The target is a bacterial DUF7718 domain-containing protein, or possibly one domain of it. Its binding site takes in an exposed stretch of β-strands, the adjoining loops and part of a helix near the C-terminus.

Target sequence: MPKKEYKYPLTDIDVLHISFETKGGKLVQFSIRYRALIQSRWRTVLGVDNWYGTPHKHVYHKNGKEYKFPIYMDSQSAFDSMKSDIAQRYEKIKENYLYAT

The starting design is a 90-residue helical minibinder: MNPVEAVIKDFQDALEQLDEQGFSPEVIERILKEHFYETKEQLAAYFRSQIRKKIKDKEELERAANWFLEKIEDRLDEMMASFRKKQERQ

In silico complex, binder last:
């Protein structure tokens, strides 16, 4: 099954980059990256994917630091839940990126 | 490994990642507690899935899920208190 990629604008300066791949109607791989325009550059603020088997998130901070945490959901549930969650909370997520140091 | 211990191990692993990357104890506590509150519904659903075959009564299942969340929160508090004490001695 072909991989699908698209952008989902939240605001003029906040966008989700979404990709996913299905096989036999089941989600096998996905990625959601929240990107924001910060100091005249597009930065990845939060990532969610299942690249290494189980869903997890990558939480970024402005000095290049990051941590990973598991998501206790199957891949389809994680994809749907995290897409909605990021779309609703991107301002707080960006605030954490900028100021949680 | 029981479900409480499994989740606490994940929080401990995250604490170690954040500590290795140089985050302060105050920031680590904020990050981990915020993550706990953001993921409470997922944790409850996870726990229900682990015990569904043993507990059939819906009210009892909900009480067990609430106990699980309270236990995780208590253990997270203990973990952070222990971590702060360790850092103060250094």
């Amino acid at each position: 099954m072909p991989k699908k990629e698209y952008k989902y604008p939240l605001t003029d300066i906040d966008v989700l980059h979404i990709s996913f791949e299905t096989k036999g109607g089941k989600l096998v791989q996905f990625s959601i990256r929240y990107r924001a325009l910060i100091q005249s550059r597009w930065r990845t603020v939060l990532g969610v994917d299942n690249w290494y088997g189980t869903p997890h998130k990558h939480v970024y901070h402005k000095n290049g630091k990051e941590y990973k945490f598991p998501i206790y959901m199957d891949s389809q549930s994680a994809f749907d839940s995290m897409k909605s969650d990021i779309a609703q909370r991107y301002e707080k997520i960006k605030e954490n990126y900028l100021y949680a140091t | 490994m029981n479900p409480v211990e499994a989740v606490i191990k994940d929080f401990q692993d995250a604490l170690e990642q954040l500590d290795e990357q140089g985050f302060s104890p105050e920031v680590i506590e904020r990050i981990l507690k915020e993550h706990f509150y953001e993921t409470k519904e997922q944790l409850a659903a996870y726990f229900r899935s682990q015990i569904r075959k043993k507990i059939k009564d819906k009210e009892e299942l909900e009480r067990a899920a609430n106990w699980f969340l309270e236990k995780i929160e208590d253990r997270l508090d203990e973990m952070m208190a222990s971590f702060r004490k360790k850092q103060e001695r250094q």

The binder's first two helices lie across the target's Tyr67, Phe69 and Tyr72, with the target's Lys57, Arg89 and Lys92 along one side. All structures and outcomes here come from computation, and none has been measured. Each mutant is built on and compared with the baseline, the best design up to that point. Mutations always refer to the binder.

Gln17Asn, in helix 1, is predicted to be harmful. The binder's Gln17 hydrogen-bonds to the backbone of the target's Lys68. Asparagine offers the same amide on an arm one carbon shorter, so it may fall short of that backbone, although the mutant cannot be placed reliably enough to tell.

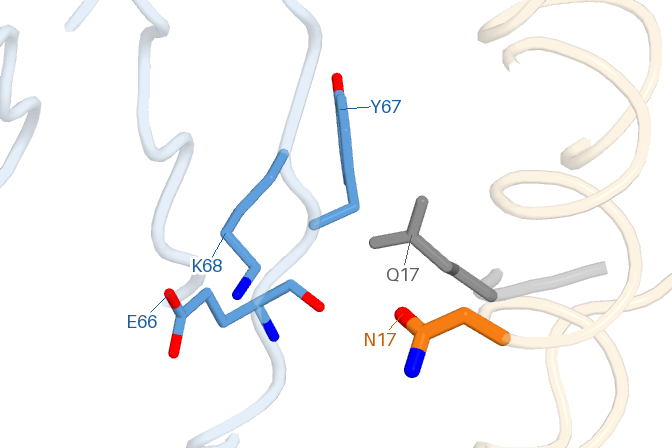
Gln17Asn beside the target's Glu66, Tyr67 and Lys68, with the old side chain gray, the new one orange and target residues blue. Dashes in these pictures mark polar contacts in a single prediction; some don't hold up in repeat predictions, and the text doesn't count them.

With Ala14Trp, also in helix 1, the modelled interface deteriorates sharply. The alanine's methyl group rests against the target's Phe69. No trustworthy pose emerges with tryptophan, and the likely reason is that a spot suited to a methyl has no room for an indole.

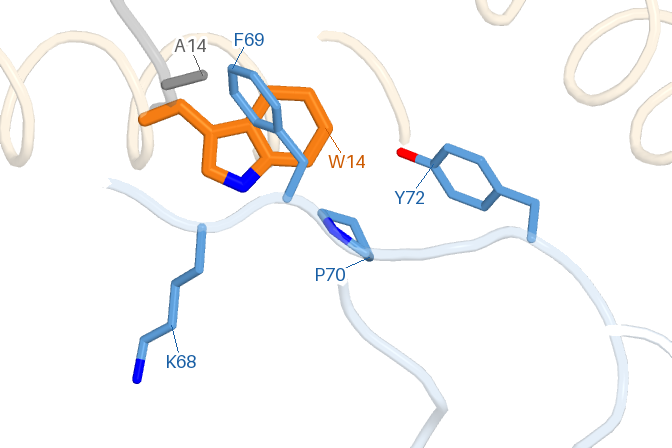
Ala14Trp with the target's Lys68, Phe69, Pro70 and Tyr72.

Phe11Leu, Leu18Arg, Ile31Phe and Glu38Leu together have a strongly negative predicted effect. In the baseline, the binder's Phe11 touches the target's Phe69, its Leu18 and Ile31 touch the target's Tyr67, and its Glu38 forms salt bridges with the target's Lys57 and Arg89. The mutant reshapes the hydrophobic face, puts a charge in it and removes an acid. Its binding mode is uncertain, and no single mutation can be blamed.

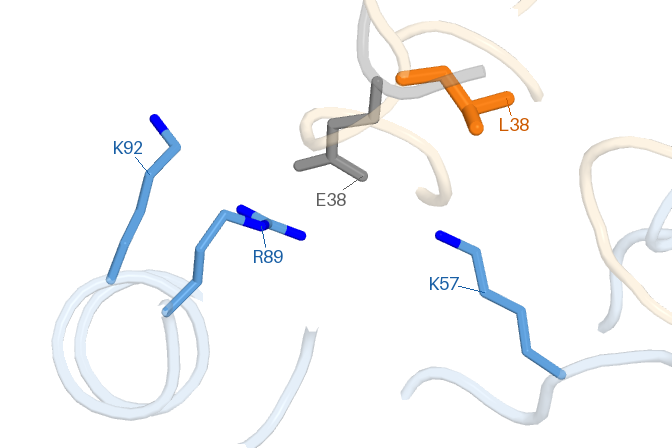
Glu38Leu laid onto the earlier design's pose, with the target's Lys57, Arg89 and Lys92.

Leu18Ser makes the modelled interaction weaker. This helix 1 leucine lies against the ring of the target's Tyr67, and a small, polar serine would cover much less of it. That suggests a need for nonpolar bulk here, though there is no dependable pose to confirm it.

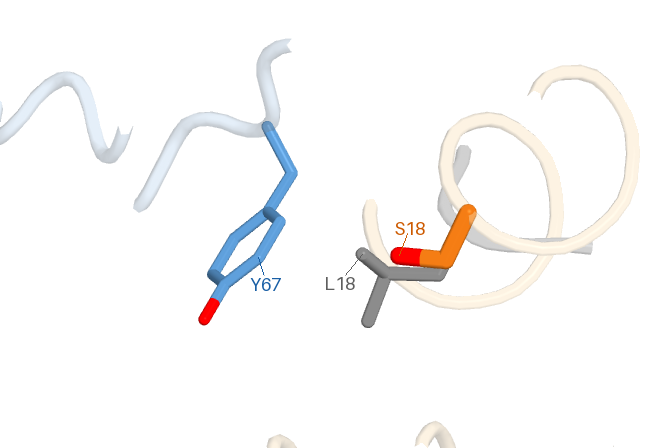
Leu18Ser next to the target's Tyr67.

Leu43Met, in helix 2, is predicted to be harmless, with no real gain. Both side chains pack against the target's Tyr72, and their similar size and hydrophobicity probably make them interchangeable. The baseline keeps leucine.

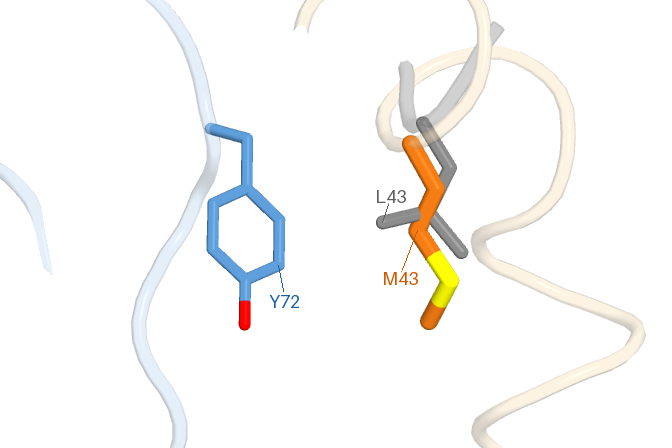
Leu43Met next to the target's Tyr72.

For Arg30Met, in helix 2, the predicted effect is negative. The arginine only grazes the target's Ala100, and the mutant has no reliable placement, so the contacts do not explain the loss.

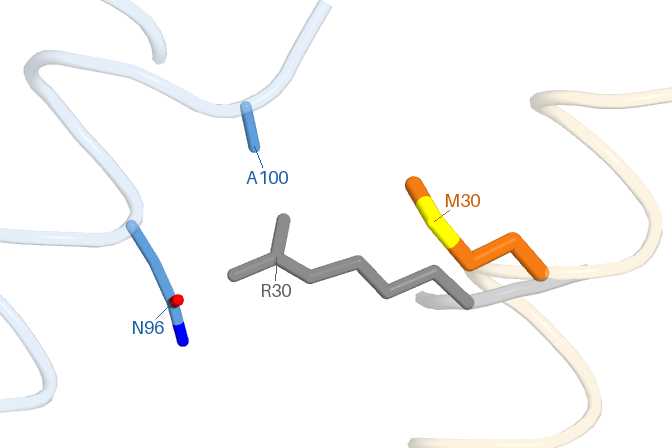
Arg30Met with the target's Asn96 and Ala100.

The modelled interface improves with Ile28Ala, which enters the baseline. Neither side chain at this helix 2 position makes lasting contact with the target. Elsewhere, however, the binder's Phe23 now reaches the target's Tyr67, and its Leu32 reaches the target's Phe69. Removing bulk may let the binder's helices settle differently against these rings.

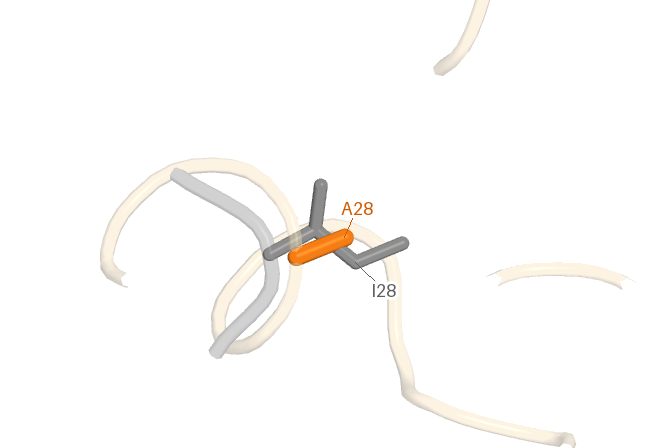
Ile28Ala, with no target residue close enough to draw.

Ile31Asp, in helix 2, is predicted to be harmful. Like the isoleucine, the aspartate touches the target's Tyr67, and it adds hydrogen bonds to that residue and the target's His61. The binder also gains contacts with the target's Asn96 and Ala100. However, its Phe23 leaves the target's Tyr67, and its Gln42 loses a hydrogen bond to the backbone of the target's Tyr72. The new bonds probably fail to repay the cost of partly burying a charge in a hydrophobic patch.

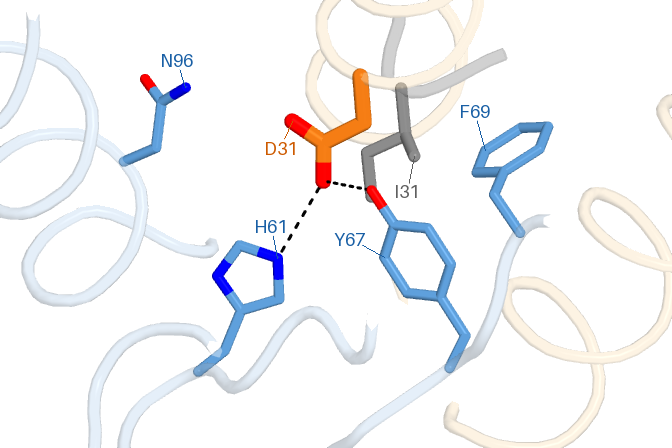
Ile31Asp with the target's His61, Tyr67, Phe69 and Asn96.

Thr39Ser, further along helix 2, has a positive predicted effect and is carried forward. The threonine has no stable target contact, whereas the serine packs against the target's Tyr72. The binder's Gln42 also packs on that tyrosine, while giving up the hydrogen bond to its backbone. Dropping threonine's branching methyl may allow a closer fit.

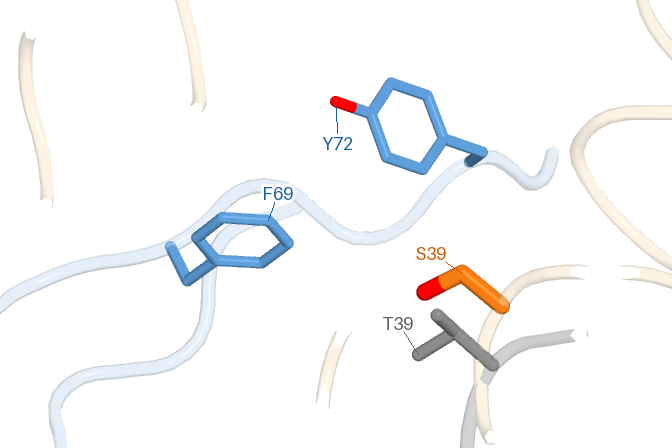
Thr39Ser with the target's Phe69 and Tyr72.

With Ser39Asp at the same position, the modelled interaction gets stronger, and aspartate replaces serine in the baseline. It trades the contact with the target's Tyr72 for a salt bridge to the target's Lys57. The binder's Glu38 loses its own bridge to that lysine, and its Gln42 regains the hydrogen bond to the Tyr72 backbone. Aspartate, which like serine has no β-branch, seems well placed to pair with the lysine. Unlike the aspartate at position 31, it finds an opposite charge.

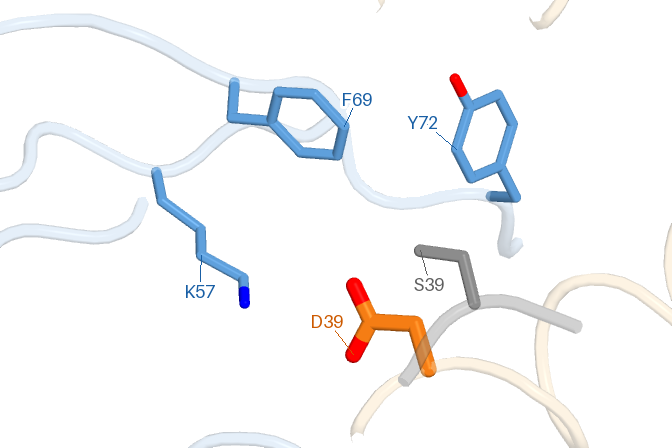
Ser39Asp with the target's Lys57, Phe69 and Tyr72.

Under Ala14Asn, Leu18Ala, Arg30Glu and Tyr46Phe combined, the modelled interface deteriorates greatly. In the baseline, Ala14, Leu18 and Tyr46 meet the target's Phe69, Tyr67 and Tyr72 respectively, while Arg30 brushes the target's Ala100 and Thr101. The mutant yields no credible pose. Crowding at position 14 and lost bulk at 18 would agree with the earlier single mutants, but the four effects cannot be separated.

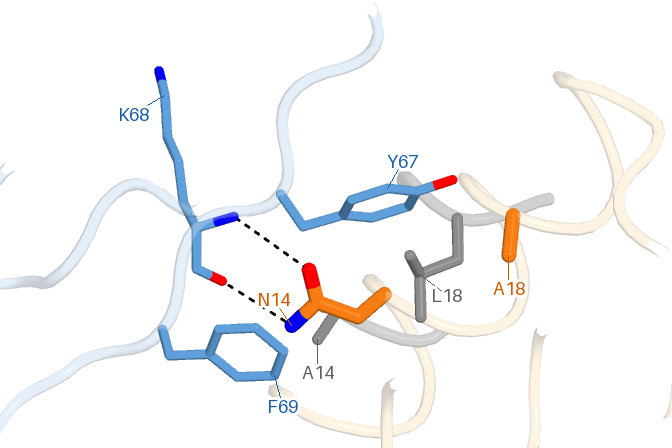
Ala14Asn and Leu18Ala with the target's Tyr67, Lys68 and Phe69.

The combination of Val4Leu, His35Gln, Phe68Leu and Arg75Gly is predicted to be helpful, and all four join the baseline. Only position 35, in helix 2, steadily touches the target, while position 4 in helix 1 and positions 68 and 75 in helix 3 do not. Glutamine keeps the histidine's hydrogen bond to the target's Tyr67 and its contact with the target's Phe69, but no longer packs on the target's Lys57 or Tyr67. The binder's Asp10 gains contact with the target's Phe69, and its Ile31 with the target's His61. A flexible amide may fit here more easily than a ring, but the credit belongs to the set.

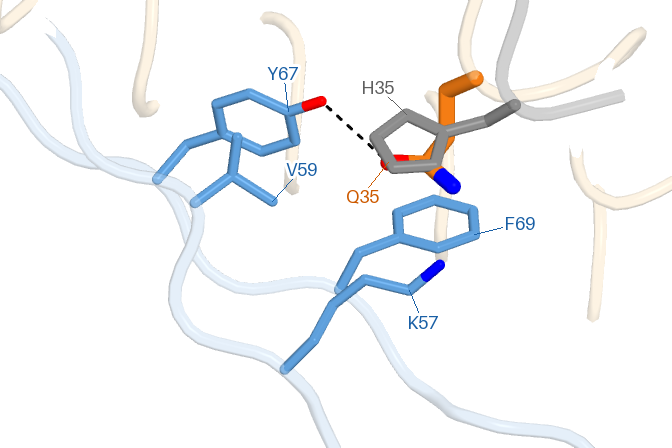
His35Gln with the target's Lys57, Val59, Tyr67 and Phe69.

Ile72Val, in the binder's helix 3, has a neutral predicted effect and is not kept. Neither residue engages the target, and the loss of one carbon appears to be tolerated.

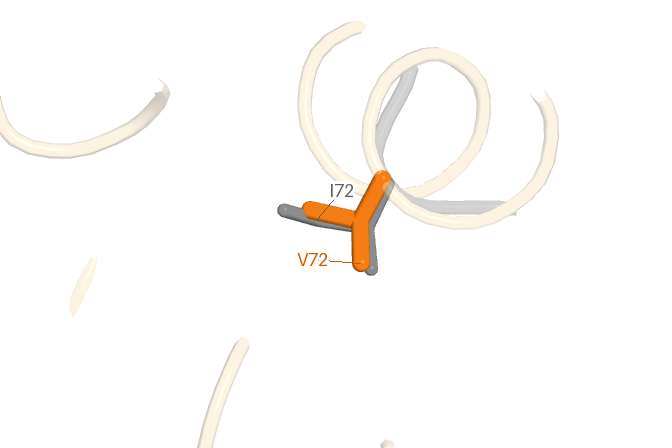
Ile72Val, with no target residue near enough to show.

Ser24Pro leaves the modelled interaction about as strong as before. This position, in the loop ahead of helix 2, has no steady target contact with either residue. The binder's Ile31 picks up a contact with the target's Ala100 to no clear benefit, and serine stays.

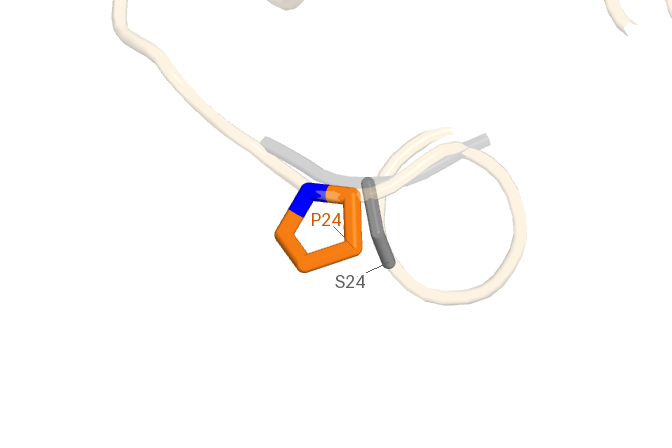
Ser24Pro, with no target residue within drawing range.

Pro3Phe, at the start of helix 1, makes the modelled interaction weaker. The phenylalanine reaches the target's Tyr72, which the proline does not, but the binder's Gln21 loses its hydrogen bond to the backbone of the target's Glu66. A new contact at one end of the helix may shift the other end out of position.

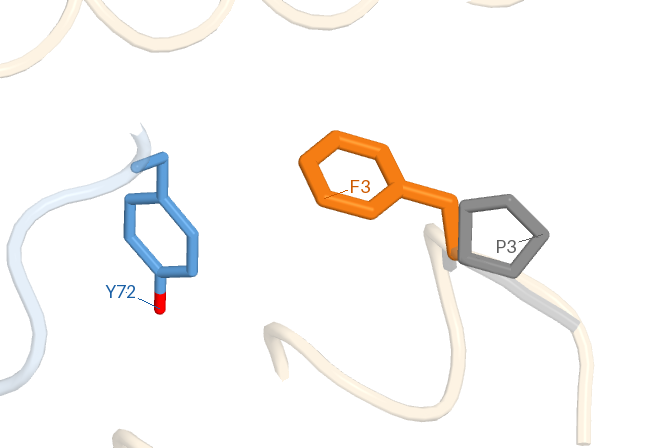
Pro3Phe next to the target's Tyr72.

Glu41Thr, in helix 2, is predicted to be harmless but is not adopted. Unlike the binder's nearby Glu38 and Asp39, this acid has no regular partner on the target, and neither does the threonine.

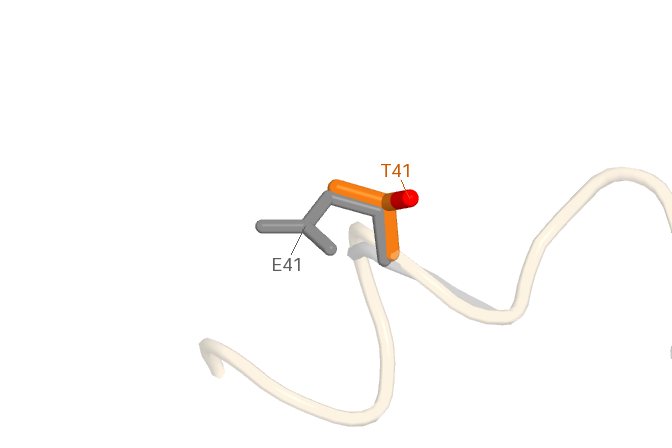
Glu41Thr, with no target residue close enough to appear.

With Glu34Met, the modelled interface is essentially unchanged, and the baseline stands. This helix 2 glutamate forms a salt bridge with the target's Lys92 in the starting design, but by now only skims that lysine and the target's Asn96. Methionine skims Asn96 alone, so there seems to be little to lose.

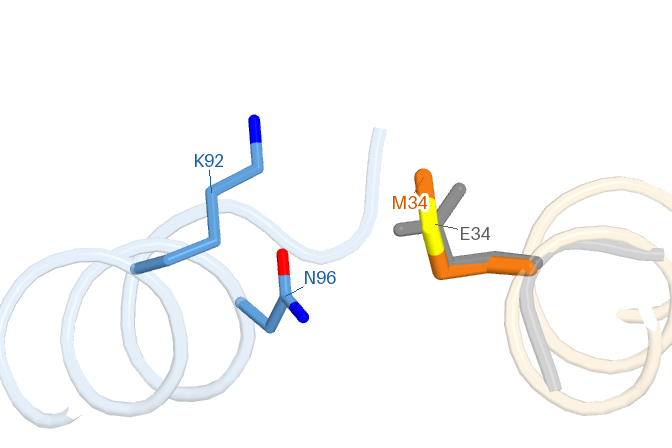
Glu34Met with the target's Lys92 and Asn96.

For Gln12Arg, Glu26Ala, Val27Glu and Gln35Met together, the predicted effect is strongly negative. Positions 12 and 26 stay clear of the target, and position 27 moves its contact from the target's Ala100 to Thr101. Met35 packs against the target's Tyr67 and Phe69 but lacks the glutamine's hydrogen bond to the tyrosine, and the binder's Ile31 loses touch with the target's His61. The missing bond and the new charge at 27 are plausible causes, though neither is tested alone.

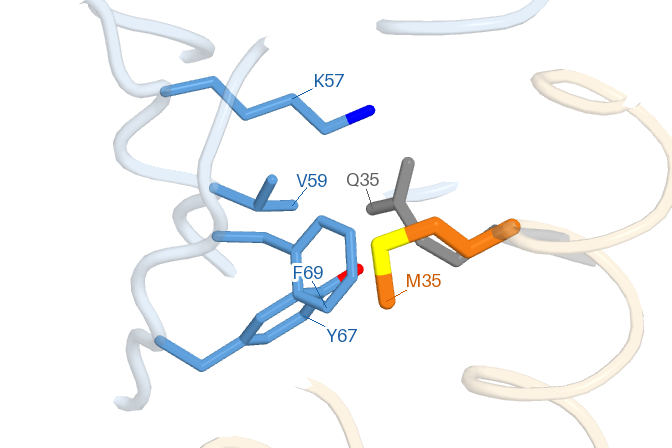
Gln35Met with the target's Lys57, Val59, Tyr67 and Phe69.

The best design overall carries Val4Leu, Ile28Ala, His35Gln, Thr39Asp, Phe68Leu and Arg75Gly. Its interface is modelled with confidence and is predicted to be far better than that of the starting design.

Final sequence: MNPLEAVIKDFQDALEQLDEQGFSPEVAERILKEQFYEDKEQLAAYFRSQIRKKIKDKEELERAANWLLEKIEDGLDEMMASFRKKQERQ

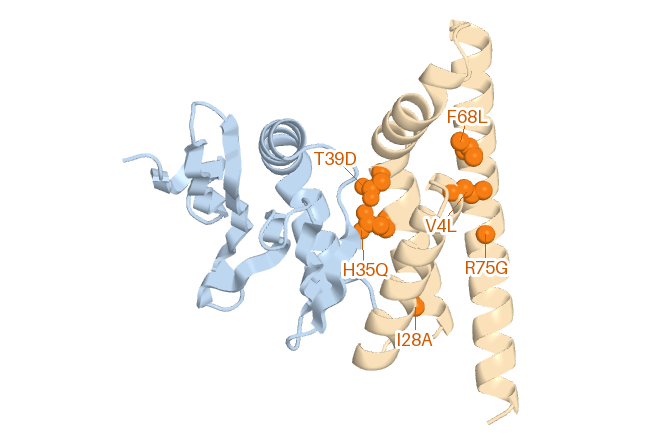
The whole final complex, with the target pale blue, the binder pale orange and side chains that differ from the start as orange spheres.

The predictions favor a binder that covers the target's three aromatic rings with closely fitting side chains. The target's Tyr67 takes nonpolar residues at binder positions 18 and 31, and its Phe69 takes a small residue at 14 alongside the binder's Phe11. The target's Tyr72 is met by the binder's Val7, Asp10, Gln42 and Tyr46, with leucine or methionine at 43.

Around that core, the favored design uses glutamines at 17, 21 and 42 to hydrogen-bond to the target's backbone, and another at 35 to reach the target's Tyr67. Acids at 38 and 39 pair with the target's Arg89 and Lys57. Alanine is preferred to isoleucine at 28, and arginine to methionine at 30, while binder positions 24, 34, 41 and 72 tolerate the changes tried.

The predictions argue against bulk at 3 or 14, a shorter amide at 17, a small polar residue at 18 and an acid at 31, even when such a change adds contacts.